The target is a phosphoesterase with this sequence: MKIGIVSDTHMMIKNMEKTIPYLKECDLIIHAGDNFTDSRYIHSMTNVGIIAVKGNCDFDAVEEEVVFEVANKTIFLCHGDKYGVKYGTNMLEKKATEVDADIVIFGHTHTPFREIKDGVLYINPGSTSLPRGVSYKSFVIMDIEEDDIKIEEIRI

The starting design is a 92-residue minibinder: MAASLSGFSFPYFVFNKKKVREYVAAYIKKTGKTLEELIEELAEKIVANLDKSKKKKKFSLNDFMVYQWARNNSKLWKELERLVKEKLKERQ

Here is the predicted structure of the unmutated complex.
Amino acid sequence: MKIGIVSDTHMMIKNMEKTIPYLKECDLIIHAGDNFTDSRYIHSMTNVGIIAVKGNCDFDAVEEEVVFEVANKTIFLCHGDKYGVKYGTNMLEKKATEVDADIVIFGHTHTPFREIKDGVLYINPGSTSLPRGVSYKSFVIMDIEEDDIKIEEIRI
Amino acid sequence: MAASLSGFSFPYFVFNKKKVREYVAAYIKKTGKTLEELIEELAEKIVANLDKSKKKKKFSLNDFMVYQWARNNSKLWKELERLVKEKLKERQ
Repeated sequence: MKIGIVSDTHMMIKNMEKTIPYLKECDLIIHAGDNFTDSRYIHSMTNVGIIAVKGNCDFDAVEEEVVFEVANKTIFLCHGDKYGVKYGTNMLEKKATEVDADIVIFGHTHTPFREIKDGVLYINPGSTSLPRGVSYKSFVIMDIEEDDIKIEEIRI
Repeated sequence: MAASLSGFSFPYFVFNKKKVREYVAAYIKKTGKTLEELIEELAEKIVANLDKSKKKKKFSLNDFMVYQWARNNSKLWKELERLVKEKLKERQ
């Protein structure tokens, strides 16, 4: 199962275009918000199914977070703004326990993040458009084979 | 179509109609379930998530595909609505 993970795309079409060759090869795309409507553009260009949440800059009538299962993994997806992710992952960790998450995907900081804490994988793909704390724009390709999870950061 | 089922709001997702049909058809072939059985299973998961006194059930990728199909088919959507209402009554 190959999953593309993007966040904080901020309606920057030219930057999103650079992700399309990678994302069109995925089985699923996940968009962690800012901006929610960019998920429609990415879907139109890839024809790959997408699950998305709204971010703090979004006003659409869609969910702020979702818990779902794919490839026998429980994923908690949110933007992160309501979990104080600028100040650490403590609130995400509490939620991850509450929902029995295997993987937590978030955005908001525009900063790539990848850590394992108590057996839970935390991923922020960074921003495809407006990076912070690093000099590069990024997104993630996650490959789940049985119980193995492989993460590749793609810099654009 | 109605935006919600008894106050339930499904997470946002998008798949084109052809991909939805192909995915659900492959899942039917793999499991031997009927579309009606998949709609009923989806209704049960929706009801479980509406019932604050019960453990919530997680939605799979197949559940998103079945939901998308029902949203694009008014007859299936009405059946989903009917099943959700019926199952809510049975749980109370």

The binder lays a short strand, Y12 to V14, alongside target residues I50 to A52. A separate binder loop, carrying K58 and F59, meets the target strand around E69. Every structure here is computed, and each effect is a model's estimate of interface quality, with nothing measured. Each trial is made from the best design so far, the current lead, and compared with it.

Briefly, what does P11→V + K58→E do to predicted binding? It impairs it. Binder P11 rests against target V66, while binder K58 touches target E69 and hydrogen-bonds to T74 and the V99 backbone. The variant cannot be placed reliably on the target. A glutamate beside target E69 could be repelled, but the lost proline may matter too.

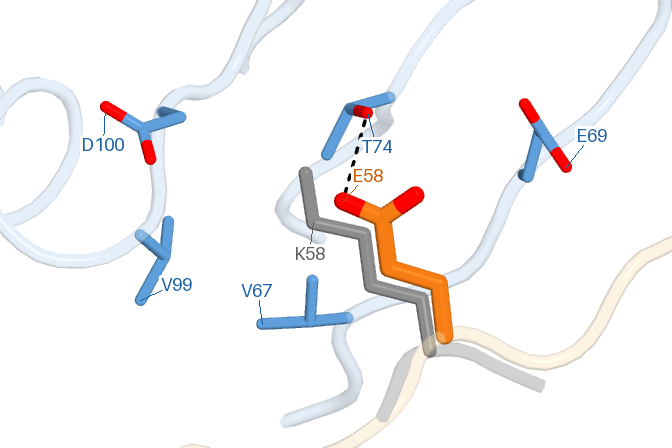
K58→E is shown near target E69, T74 and V99, with the old side chain gray, the new one orange and target residues blue. Only one of the repeated predictions is pictured each time, with dashes for its possible hydrogen bonds; a bond that most other predictions lack is treated as absent in the text.

Does F15→R help or harm predicted binding? It harms it. The ring of binder F15 lies against target L28 and G49, and with arginine the model finds no convincing arrangement. A charged group probably suits this nonpolar patch poorly.

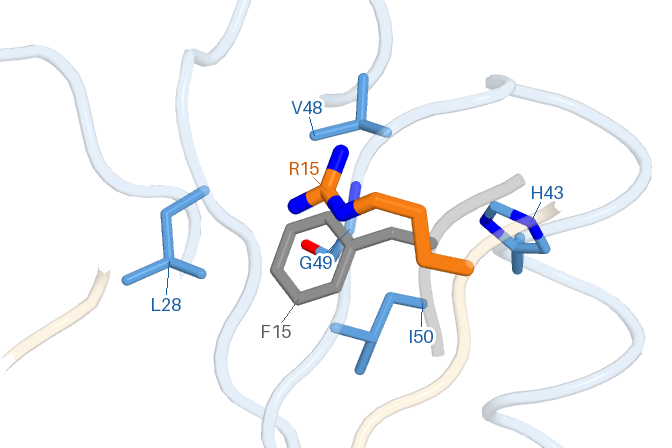
F15→R is shown with target L28, V48 and G49.

After P11→F + F13→L, is the binder expected to bind more or less avidly? Less avidly, it seems. Binder P11 contacts target V66, and binder F13 covers target I51. Both replacements are hydrophobic, yet the complex becomes uncertain. Shape may count here as well as greasiness, though neither substitution can be blamed individually.

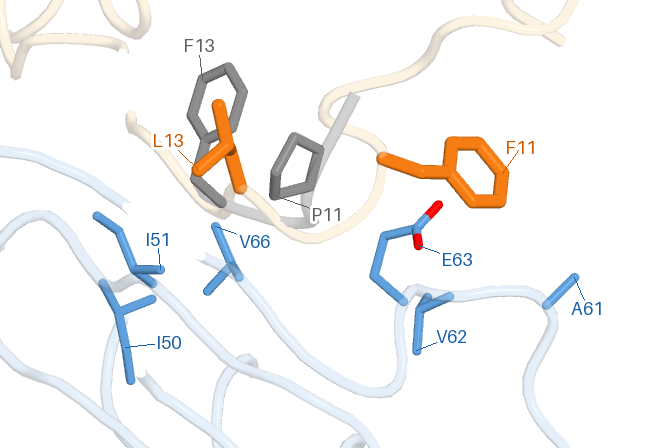
P11→F + F13→L is overlaid on the earlier design's pose, near target I51 and V66.

Is the F59→Y variant predicted to bind less well than the current lead? No, it binds far better in the model. Binder F59 offers a backbone hydrogen bond to target E69. Tyrosine keeps it, adds backbone bonding to V67 and leans against V66. Elsewhere, binder P11, Y12 and F13 gain contacts, while F15 and K58 lose some. The loop appears to pair more fully with the target strand, although the contacts show no bond from the new hydroxyl to explain why. This variant becomes the lead.

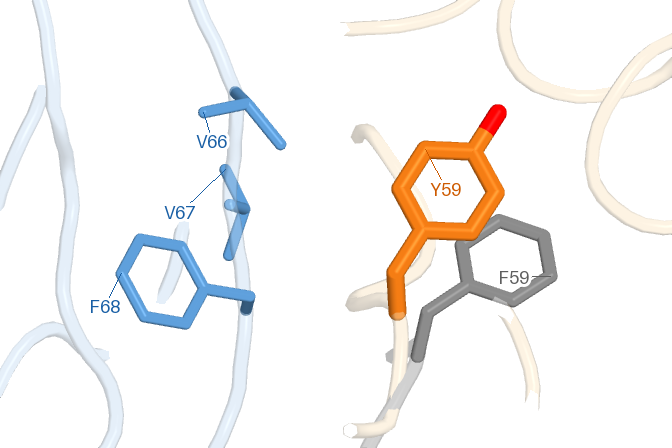
F59→Y is shown beside target V66, V67 and F68.

In short, how does K55→P affect modelled binding? It improves it. Binder K55 touches target V99 and forms a salt bridge with D100, whereas proline sits against target E98. The hydrogen bond from binder N16 to target N47 also disappears. These contacts do not explain the gain, but proline restricts the backbone and may hold the loop in a useful shape. P55 is carried forward.

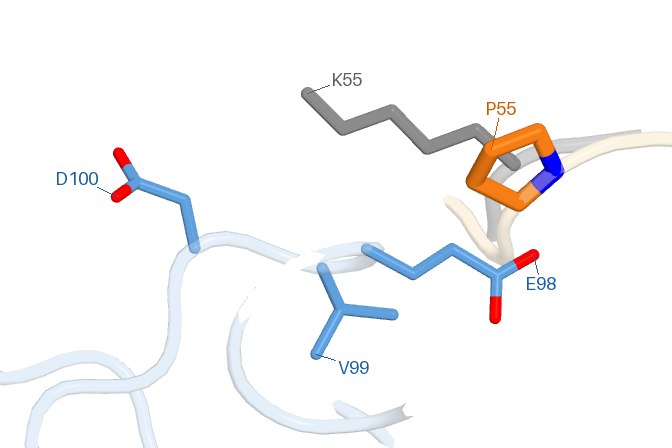
K55→P is shown with target E98, V99 and D100.

Plainly, is Y59→D expected to help or harm binding? It harms it greatly. Binder Y59 lies against target V66 and pairs with the backbone of V67 and E69, but the aspartate variant has no dependable placement. A short, charged side chain is probably a poor substitute for a ring against valine.

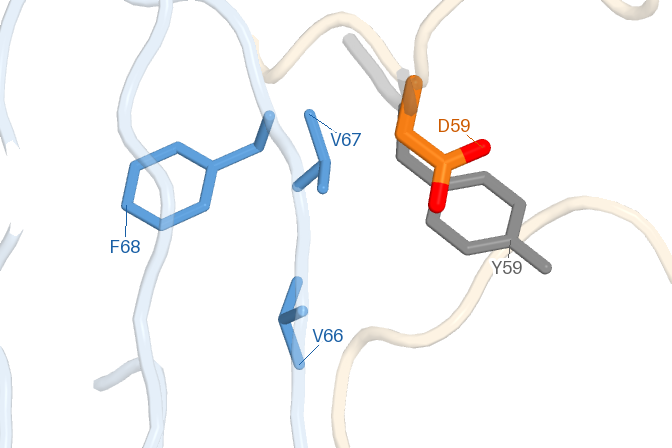
Y59→D is shown beside target V66, V67 and F68.

With V14→I + K56→Q, is the modelled binding more or less avid? More avid, it seems. At binder position 14, isoleucine keeps the target H43 and I50 contacts, including the backbone hydrogen bond to I50, and also reaches R40. Binder K56 rests against target E65 and V67; glutamine stays on V67 and hydrogen-bonds to E65. Either the extra carbon or the new polar bond could account for the gain, and both substitutions join the lead.

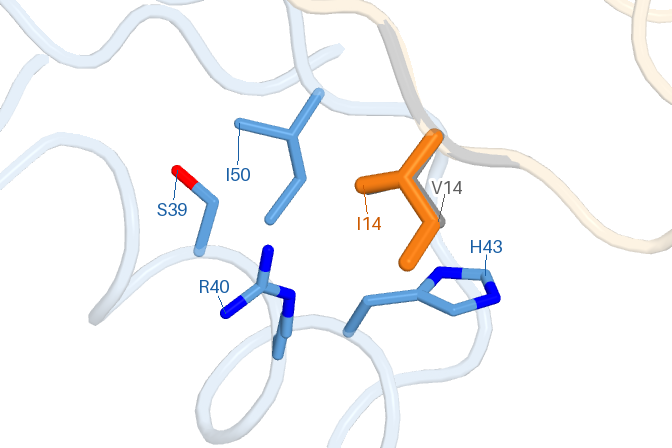
V14→I is shown among target R40, H43 and I50.

Does the model have the I14→M + Y59→H variant binding less well than the current lead? Yes, far less well. Binder I14 fits against target R40, H43 and I50, and binder Y59 against V66. With both replaced, no trustworthy complex emerges. Methionine lacks the branching that favors a strand, and histidine is smaller and more polar than tyrosine, so either could be responsible.

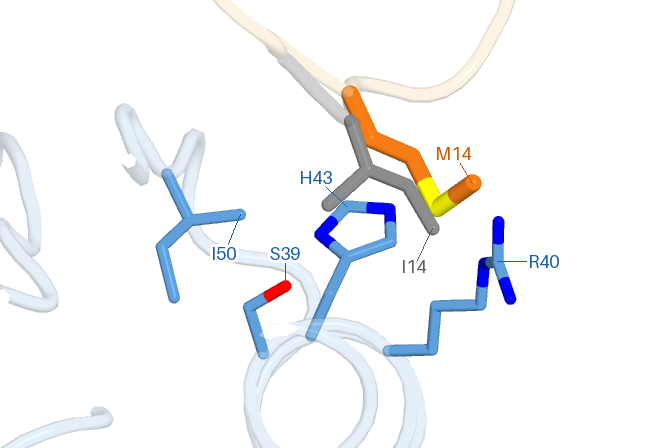
I14→M is shown among target R40, H43 and I50.

Briefly, does S9→P change predicted binding? It has essentially no effect. Binder S9 touches target A61 and E63 and hydrogen-bonds to E63, while proline retains only a plain contact with E63. Binder I14 and F15 pick up contacts as P11, Y12 and F13 give some up. The serine's hydrogen bond seems dispensable, or its loss is offset. The lead keeps S9.

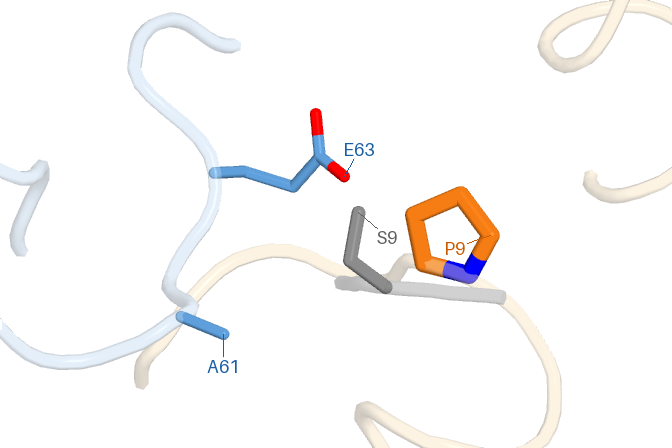
S9→P is shown next to target A61 and E63.

Does Y59→E help or harm, going by the prediction? It does severe harm. In place of binder Y59's contact with target V66 and its backbone pairing, the model offers no credible docking. Glutamate's extra length over aspartate brings no rescue, which suggests that an acid is unsuitable on this hydrophobic spot near target E69.

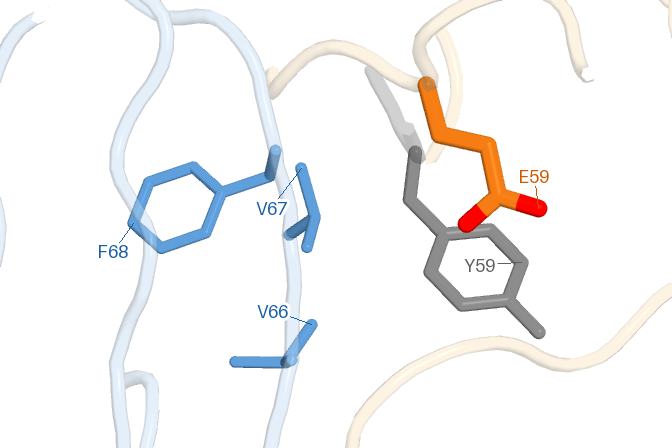
Y59→E is shown beside target V66, V67 and F68.

After F15→W + Y59→F, should we expect more or less avid binding? Much less avid, the model suggests. At binder position 15, tryptophan keeps target G49 and trades V48 for L28. At position 59, phenylalanine retains the backbone bond to target E69 but loses V66 and V67. Binder L61 gains a backbone bond to E69, while S9, P11 and Y12 shed contacts. Undoing the earlier F59→Y gain could explain much of the drop, so tryptophan's own effect remains unknown.

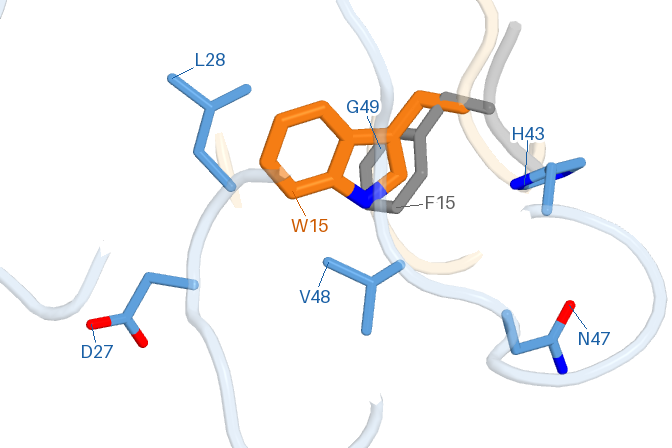
F15→W is shown near target L28, V48 and G49.

Is the P11→W variant expected to bind less well than the current lead? Yes, by a wide margin. Binder P11 nestles against target E63 and V66, and tryptophan leaves the binding mode unresolved. Valine and phenylalanine here came with other changes, but this trial isolates the position. Proline's compact, rigid ring may be what suits the approach to the binder's strand.

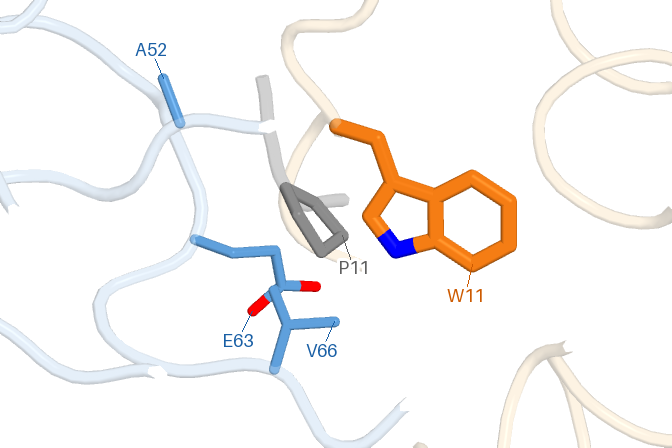
P11→W is shown with target A52, E63 and V66.

What does S9→T + K57→R do to computed binding? Nothing appreciable. At binder position 9, threonine keeps the hydrogen bond to target E63 but loses A61. Binder position 57 only grazes target V67, whether lysine or arginine. Gains and losses around binder residues 12 to 15 may roughly cancel. Neither of these conservative substitutions is kept.

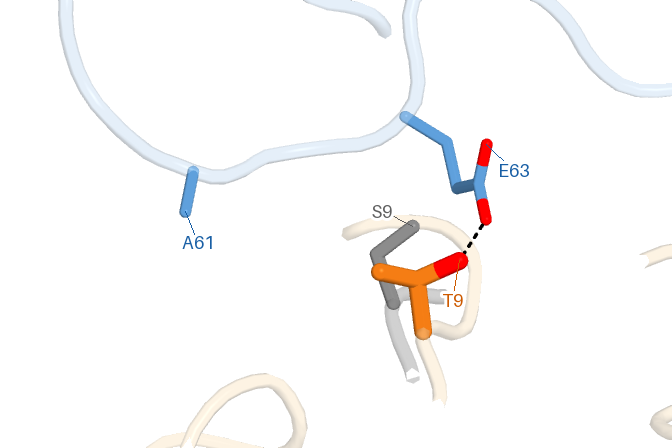
S9→T is shown next to target A61 and E63.

Put plainly, does F10→A + N16→P help or harm modelled binding? It helps. Binder position 10 bonds to target E63 through its backbone, which alanine does as well as phenylalanine. Binder N16 only brushes target H43 and N47, whereas proline settles against both. Binder Y12 gains a hydrogen bond to target R40, F15 exchanges V48 for L28 and I51, and F13 loses I50. Proline may steady the end of the strand, but the credit cannot be divided. Both substitutions enter the lead.

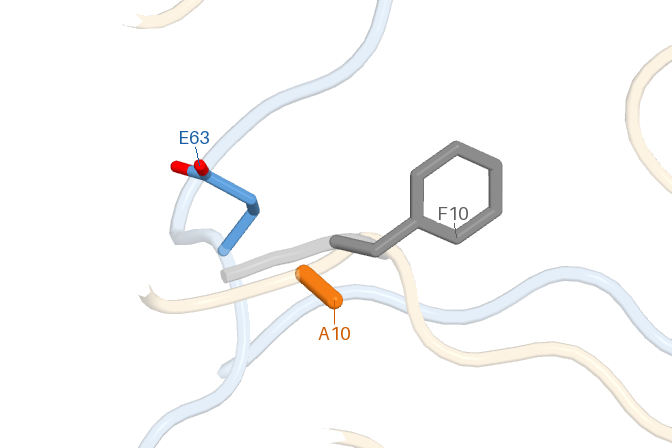
F10→A is shown beside target E63.

After F15→V, is binding predicted to be more or less avid? Far less avid, it seems. Binder F15 now spans target L28, G49 and I51, and with valine the model cannot settle on a complex. Valine is hydrophobic but probably too short to cover that patch. Taken with the arginine result, this suggests a need for both reach and nonpolar character.

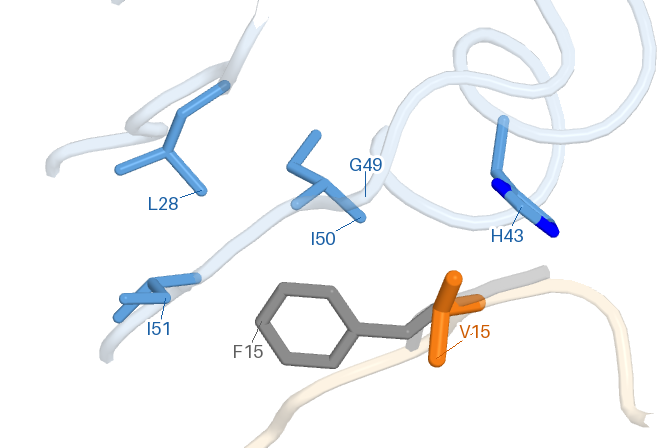
F15→V is shown with target L28, G49 and I51.

The best design overall carries F10→A + V14→I + N16→P + K55→P + K56→Q + F59→Y. Its interface is confidently modelled, and its predicted binding is far better than that of the start.

Its sequence is: MAASLSGFSAPYFIFPKKKVREYVAAYIKKTGKTLEELIEELAEKIVANLDKSKPQKKYSLNDFMVYQWARNNSKLWKELERLVKEKLKERQ

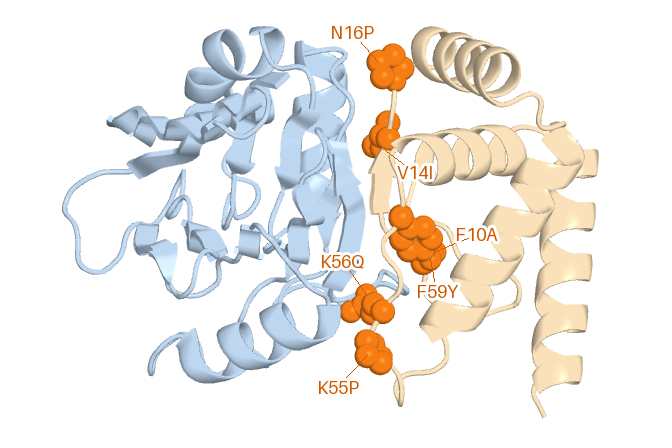
The final complex is shown with the target pale blue, the binder pale orange and the side chains that differ from the start as orange spheres.

For this target, the predictions favor backbone pairing along two stretches, supported by well-fitted side chains. On one, binder Y12 and I14 bond to the backbone of target A52 and I50. Y12 also contacts target F36 and V62, while the branched I14 meets R40 and H43. Binder F15 supplies a ring for the target's L28, G49 and I51 patch, with F13 and F64 also covering I51. On the other stretch, binder Y59 pairs with target V67 and E69 and rests on V66. Tyrosine there gives the largest predicted gain. Nearby, binder K58 forms a salt bridge with target E69 and Q56 hydrogen-bonds to E65, though neither is tested alone.

The predictions also favor proline in the flanking loops, at binder positions 11 and 55 and, with less certainty, 16. Positions 9 and 57 look tolerant of the changes tried, and position 10 needs no ring. They argue against acids or a return to phenylalanine at binder position 59, arginine or valine at 15, and a bulky tryptophan at 11.